Q: The target is peptide-methionine (R)-S-oxide reductase from Ascomycota: MAFPIKKSPEEWKRILCPDRYKILRKKNTEPPGSGEYDSHYPLYGFYICAGCKFPLYKAETKFKSGCGWPSFYQSIENSVKRIPDLSGGRIRTEIVCSQCGGHLGHVFKGEGFNVPTDERHCVNSLSILYKNIKD

The starting binder is this nanobody: QVQLVETGGGLVQPGGSLKLSCAASGSISSLASIGWYRQAPGKQRELVATMYLRNKIISEDSVKGRFTISRDNAKNTVYLQMNSLKPEDTAVYYCNAEDSDVDSGEYWGQGTQVTVSS

This is the structural model for those sequences.
Amino acid sequence: MAFPIKKSPEEWKRILCPDRYKILRKKNTEPPGSGEYDSHYPLYGFYICAGCKFPLYKAETKFKSGCGWPSFYQSIENSVKRIPDLSGGRIRTEIVCSQCGGHLGHVFKGEGFNVPTDERHCVNSLSILYKNIKD
Amino acid sequence: QVQLVETGGGLVQPGGSLKLSCAASGSISSLASIGWYRQAPGKQRELVATMYLRNKIISEDSVKGRFTISRDNAKNTVYLQMNSLKPEDTAVYYCNAEDSDVDSGEYWGQGTQVTVSS
């Protein structure tokens, strides 16, 4: 899949700390409950891609799932792309930043959470940065 | 380094219009976003509208439909067209830009005063 922002692995390593590089570029997953944003529920603001700073999720779409990772029920329009993921012998849907292809996590459907959509975007904290709209 | 210079502020009656300009210069090719914040007296500075790559716009709900952010790439200038102005829009308006680097420089202009009163 082609993305508008293309950087070499060396360029990404200069921009990203090692932990973020492993998540965004090598598709690792942070340990559950370990992320800065796992227990983070601001009233306002949004989350941007930690790789390219494109806006991904509004704060009001973040919800408590109990899964150990930041969970959102809806992305900002056209900000996230979905990719079939057959790794690990199961079918999941990977989600990536639409601009740089940075790995965010996976999206799940039909889980019965009390949210407006039938979806949970399960996102690594290391893939995102919080932007407060009030300073 | 990036320099941001705002112009276009002033005094206007309720229902009036103003157009703010932010001229950007310096190392601007790596900017991830450029846009506008405002700070009213005694309040926190808040986002008004910011333009990201591929013209993705994030704006405050109270200004949607009244304020339009746009860009002139030839002049490296970002505009905020403000229509149907209200007394609540009175604030200092700041141009803001953010570099795409993770350790990024965030850049601010000097601010321009917008006053909406009869």
């Amino acid at each position: 899949m082609a993305f508008p922002i293309k950087k070499s692995p060396e360029e990404w390593k200069r921009i990203l700390c090692p932990d973020r590089y492993k998540i965004l570029r090598k598709k690792n997953t942070e340990p559950p409950g370990s992320g800065e944003y796992d227990s983070h529920y601001p009233l306002y603001g949004f989350y941007i891609c930690a790789g390219c700073k494109f806006p991904l999720y509004k704060a009001e779409t973040k919800f408590k799932s109990g899964c150990g990772w930041p969970s959102f029920y809806q992305s900002i329009e056209n900000s996230v792309k979905r990719i079939p993921d057959l790794s690990g012998g199961r079918i999941r849907t990977e989600i990536v930043c639409s601009q740089c292809g940075g790995h965010l996590g996976h999206v799940f459907k039909g889980e019965g959470f009390n949210v407006p959509t039938d979806e949970r975007h399960c996102v690594n904290s290391l893939s995102i940065l919080y932007k407060n709209i009030k300073d | 380094q990036v320099q941001l210079v705002e112009t276009g502020g002033g005094l206007v009656q309720p229902g009036g219009s103003l157009k703010l300009s932010c001229a950007a210069s310096g190392s601007i090719s790596s900017l991830a976003s450029i846009g506008w914040y405002r700070q009213a007296p005694g309040k926190q500075r808040e986002l008004v509208a910011t333009m990201y790559l591929r013209n993705k716009i994030i704006s405050e709900d109270s200004v949607k439909g009244r304020f339009t952010i746009s860009r002139d790439n030839a002049k490296n200038t970002v505009y905020l067209q403000m229509n149907s102005l209200k007394p609540e829009d009175t604030a200092v308006y700041y141009c803001n830009a953010e570099d795409s680097d993770v350790d990024s420089g965030e850049y601010w202009g000097q601010g321009t005063q917008v006053t909406v009163s009869s």

How does it sit on the target?

A: Every structure and outcome here is predicted rather than measured. Numbering is sequential along each chain, not by an antibody scheme.

In the binder's CDR2 loop, Tyr52, Lys56 and Ile58 cover a hydrophobic patch formed by target Phe46, Phe54 and Pro55. Beside it, target Lys53 meets binder Ala32 from CDR1, Tyr52, and Glu98 from CDR3. Framework residues Arg45 and Leu47 make backbone hydrogen bonds with target Asp135 and Ile133, respectively.

Q: Is a binder with phenylalanine in place of Tyr52 and leucine in place of Ser100 predicted to be an improvement?

A: Yes, and it becomes the running best. Phe52 keeps the hydrophobic patch but loses target Lys53. In CDR3, Ser100 only grazes the target, whereas the larger, nonpolar leucine rests against target Cys52. This mutant alone cannot show which mutation helps.

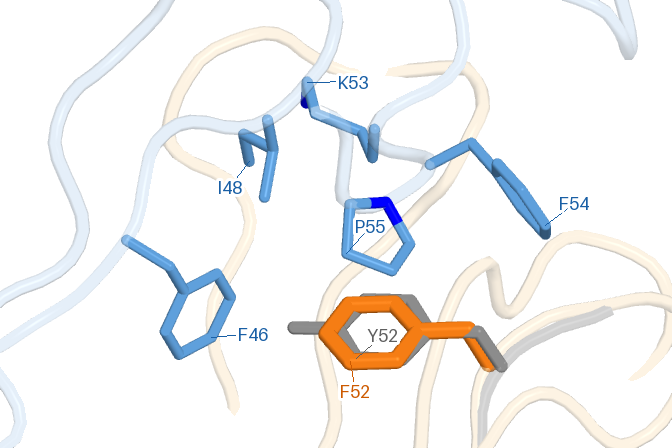
Phenylalanine in place of Tyr52, with the old side chain gray, the new one orange, and target residues including Phe46, Lys53 and Phe54 blue. Dashes in these pictures mark polar contacts in a single prediction; the discussion ignores those that don't recur across predictions.

Q: With histidine in place of Arg54 and tryptophan in place of Lys56, would predicted binding suffer?

A: Yes, badly. In CDR2, His54 stays against target Pro4 and swaps packing on Gln99 for a hydrogen bond. Trp56 lies against target Phe54, Ile76 and Glu77 but lacks lysine's hydrogen bond to the Glu77 backbone. Binder Arg45 also loses its salt bridge to target Asp135. The bulky ring may shift the binder, but neither mutation can be singled out.

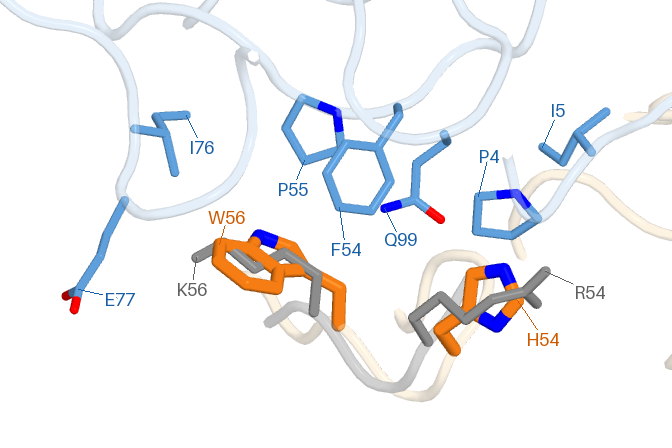
Histidine in place of Arg54 and tryptophan in place of Lys56, with target Pro4, Phe54, Glu77 and Gln99.

Q: Is the mutant with valine in place of Leu53 and histidine in place of Arg54 expected to bind less or more avidly?

A: About equally, so neither mutation is kept. In CDR2, Val53 trades leucine's contact with target Ile5 for Phe54 and Gln99, while His54 only brushes Gln99. Binder Arg45 again loses its salt bridge, which suggests that this loss is tolerable and that Trp56 is the previous mutant's likelier problem.

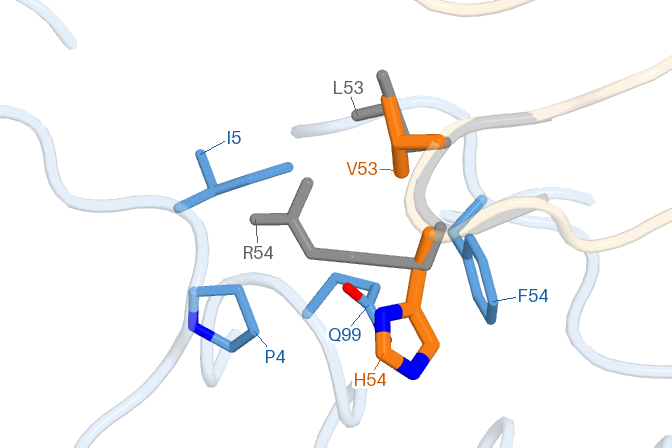
Valine in place of Leu53 and histidine in place of Arg54, with target Ile5, Phe54 and Gln99.

Q: Is leucine in place of Lys56 predicted to improve on the running best?

A: No, it is a large step backward. Lysine lays its carbon chain on target Phe54 and hydrogen-bonds to the Glu77 backbone. Leucine's side chain cannot make that bond, which may matter in this design, but the mutant has no reliable placement to confirm it.

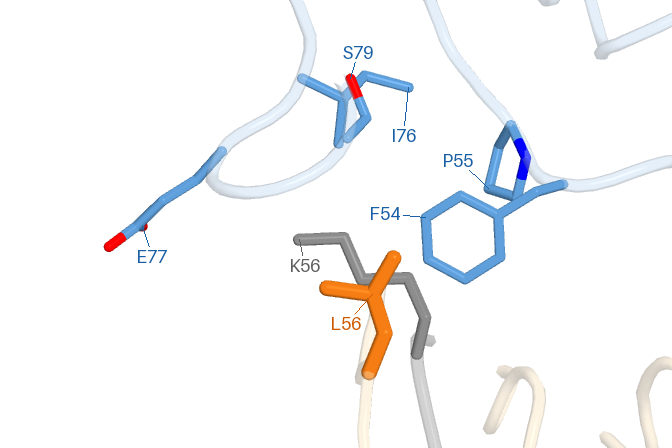
Leucine in place of Lys56, with target Phe54, Ile76 and Glu77.

Q: Would modelled binding suffer with glutamine in place of Glu98?

A: Yes, severely. This CDR3 glutamate forms salt bridges with target Lys53 and Lys131. Glutamine is similar in size but neutral, so the lost charge is the likely cause, although how the mutant sits is uncertain.

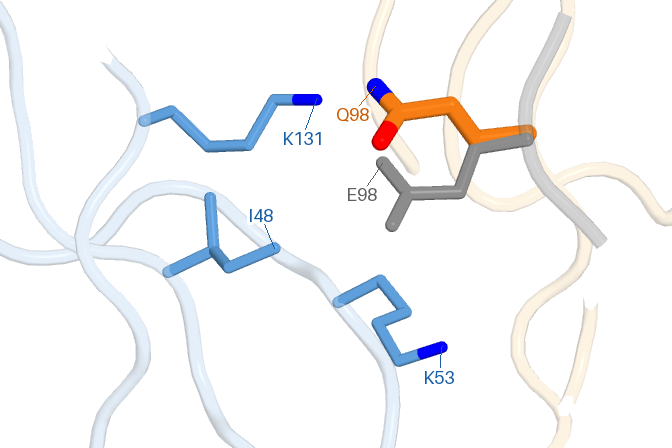
Glutamine in place of Glu98, laid onto the earlier design's pose, with target Lys53 and Lys131.

Q: With tyrosine back in place of Phe52, is predicted binding less or more avid?

A: More avid, making this the running best. Tyrosine keeps the hydrophobic patch and regains target Lys53, presumably through the reach of its hydroxyl. Only Leu100 now differs from the start, so the earlier gain can be credited to it.

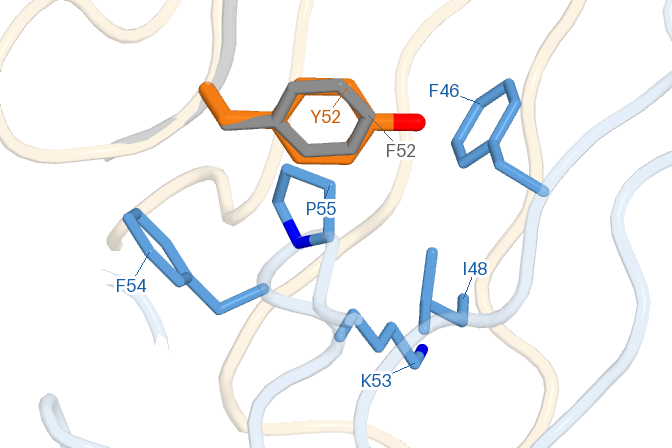
Tyrosine in place of Phe52, with target Phe46, Lys53, Phe54 and Pro55.

Q: Is arginine in place of Leu53 a predicted improvement?

A: No, a step backward. In the running best, leucine nestles against target Ile5 and Phe54, which arginine hardly reaches. Binder Glu98 also stops packing against target Lys53. A charged side chain seems poorly suited to these nonpolar neighbors.

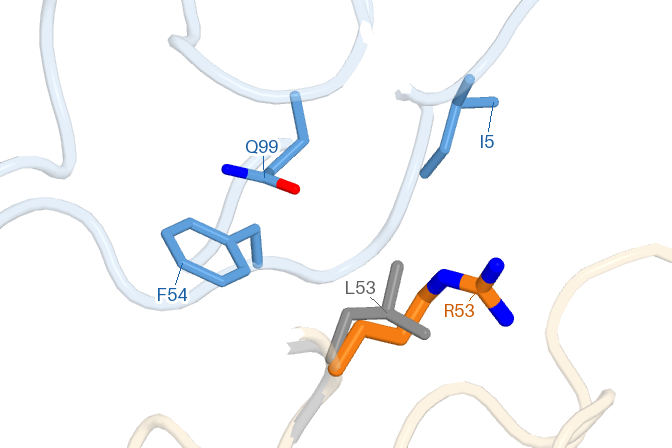
Arginine in place of Leu53, with target Ile5, Phe54 and Gln99.

Q: Would computed binding suffer with histidine in place of Tyr52?

A: Yes, greatly. Tyrosine spans target Phe46, Lys53, Phe54 and Pro55, while the mutant cannot be placed with confidence. Histidine's smaller, more polar ring probably covers that surface poorly.

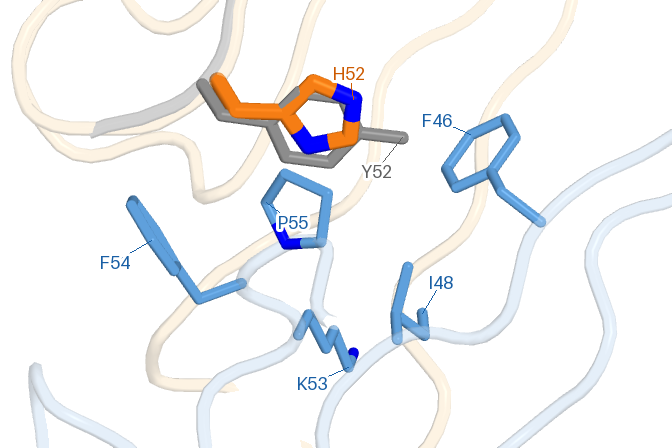
Histidine in place of Tyr52, with target Phe46, Lys53, Phe54 and Pro55.

Q: With valine in place of Ala32 and phenylalanine in place of Leu53, is binding expected to be less or more avid?

A: Far less avid. Ala32 normally touches target Lys53, and Leu53 touches target Ile5 and Phe54, but no dependable arrangement emerges for the mutant. Both mutations add bulk, and either might crowd the interface.

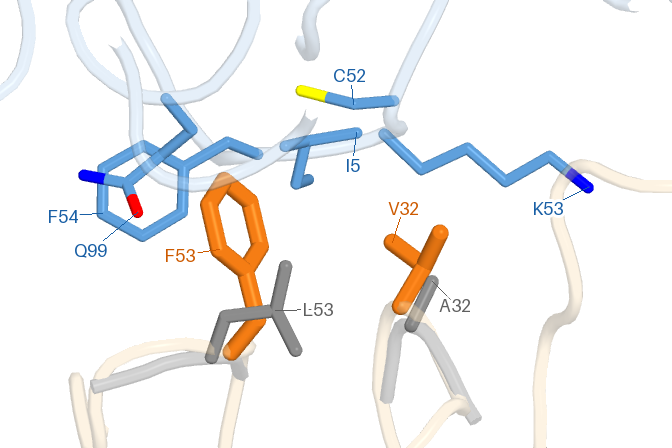
Valine in place of Ala32 and phenylalanine in place of Leu53, laid onto the earlier design's pose, with target Ile5, Lys53 and Phe54.

Q: Is the mutant with arginine in place of Tyr52 and glycine in place of Ser104 predicted to be better?

A: No, it is much worse, and its position on the target is unclear. Arginine removes the aromatic ring and could bring positive charge near target Lys53. Ser104 only skims that lysine, though glycine could loosen CDR3. The other results at position 52 make arginine the stronger suspect, without isolating it.

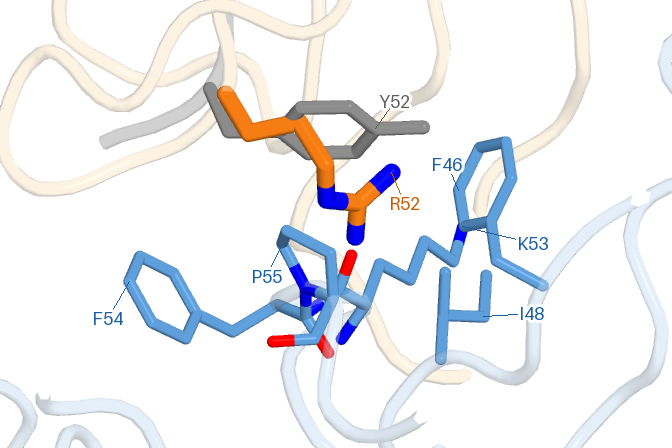
Arginine in place of Tyr52, laid onto the earlier design's pose, with target Phe46, Lys53 and Phe54.

Q: Would predicted binding suffer with just valine in place of Ala32?

A: Yes, sharply, leaving no convincing fit. Alanine's methyl group meets target Lys53, where there may be no room for a branched side chain. Valine alone could account for the loss seen when it is paired with Phe53, so that phenylalanine's effect stays unknown.

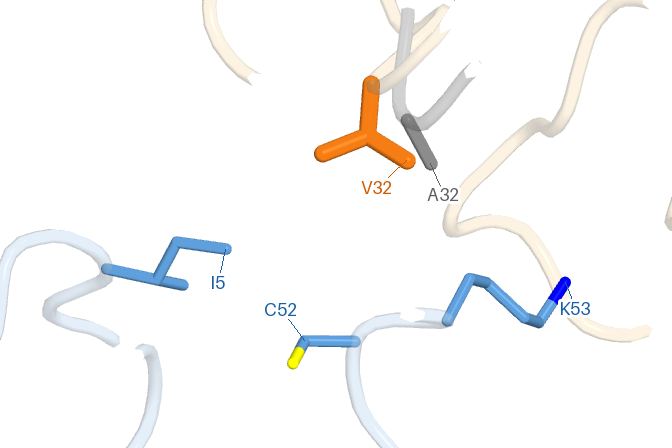
Valine in place of Ala32, with target Ile5, Cys52 and Lys53.

Q: Does glutamate in place of Ala32 make modelled binding less or more avid?

A: Much less avid. Glutamate could in principle pair with target Lys53, which alanine touches, yet no trustworthy complex results. Together with valine, this suggests that the position needs a small side chain.

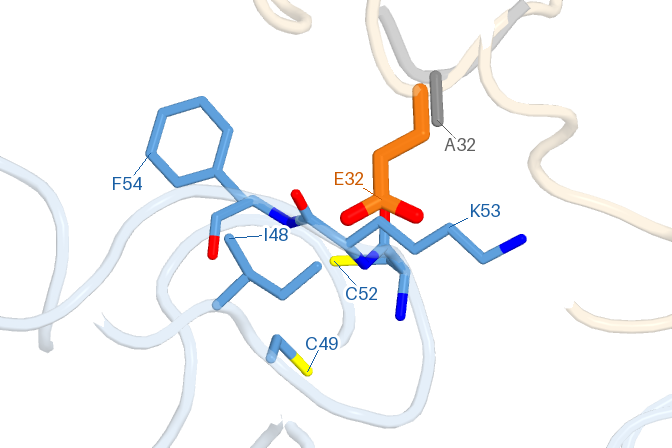
Glutamate in place of Ala32, laid onto the earlier design's pose, with target Cys52, Lys53 and Phe54.

Q: Is methionine in place of Asp103 predicted to improve on the running best?

A: Yes, and it is carried forward. In CDR3, aspartate touches target Ile15. Methionine extends that contact to Leu16, and its backbone hydrogen-bonds to target Lys53. A flexible, nonpolar chain plausibly suits Ile15 and Leu16 better than a carboxylate does.

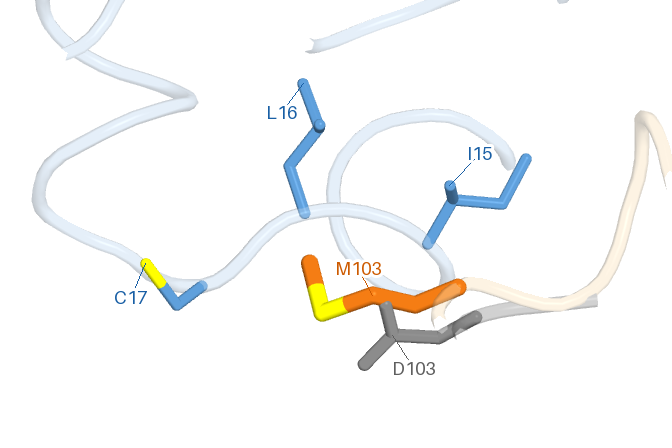
Methionine in place of Asp103, with target Ile15, Leu16 and Cys17.

Q: With leucine in place of Lys56 and arginine in place of Leu100, would binding suffer?

A: No, it is predicted to hold about steady, and the running best stays. Leu56 keeps target Phe54 and Ile76 and adds Pro55, but loses the bond to Glu77. Arg100 retains leucine's contacts with target Ile5 and Cys52, though its charge sits near target Lys7. Binder Tyr52 and Met103 lose their contacts with target Lys53.

These contacts don't explain why Leu56 is tolerated here when it costs so much earlier. The two mutants also differ at positions 52, 100 and 103, so context probably matters.

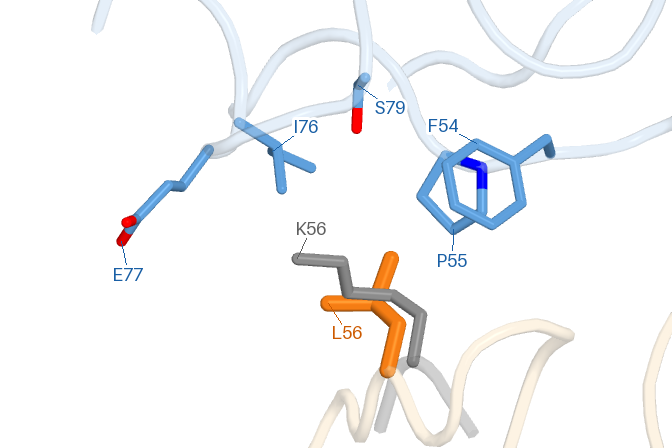
Leucine in place of Lys56, with target Phe54, Pro55, Ile76 and Glu77.

Q: With Met103 present, does arginine in place of Leu53 make predicted binding less or more avid?

A: Less avid again. Arginine makes only glancing contact with target Ile5 and Phe54, where leucine sits closely. The repeat supports lost hydrophobic packing as the cause.

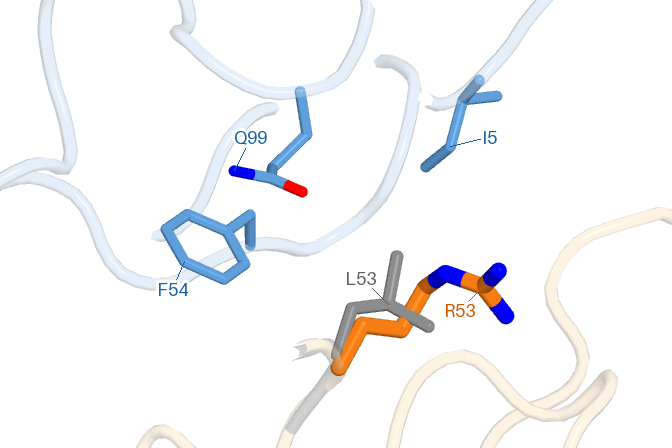
Arginine in place of Leu53, with target Ile5, Phe54 and Gln99.

Q: Which design is best overall?

A: The one with leucine in place of Ser100 and methionine in place of Asp103. It is predicted to bind far better than the start, with a confidently modelled interface. Its sequence is: QVQLVETGGGLVQPGGSLKLSCAASGSISSLASIGWYRQAPGKQRELVATMYLRNKIISEDSVKGRFTISRDNAKNTVYLQMNSLKPEDTAVYYCNAEDLDVMSGEYWGQGTQVTVSS

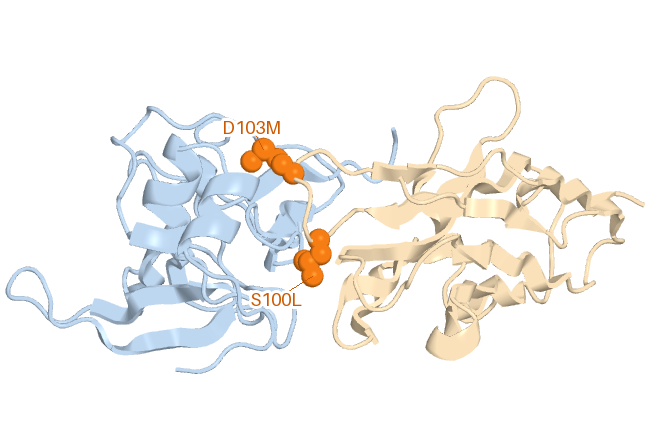
The whole final complex, with the target pale blue, the binder pale orange, and the changed side chains, Leu100 and Met103, as orange spheres.

Q: What does this target want from a binder?

A: The predictions favor surrounding target Lys53 with a small alanine at binder position 32, a negative glutamate at 98 that also pairs with target Lys131, and a tyrosine at 52 that also covers the hydrophobic patch. Around that core they favor nonpolar side chains: Leu53 against target Ile5 and Phe54, Leu100 against target Ile5 and Cys52, and Met103 against target Ile15 and Leu16. Lysine is the safest choice at 56, although leucine is tolerated in one setting.

They disfavor extra bulk at 32, losing the charge at 98, arginine at 53, and replacing Tyr52, especially with histidine.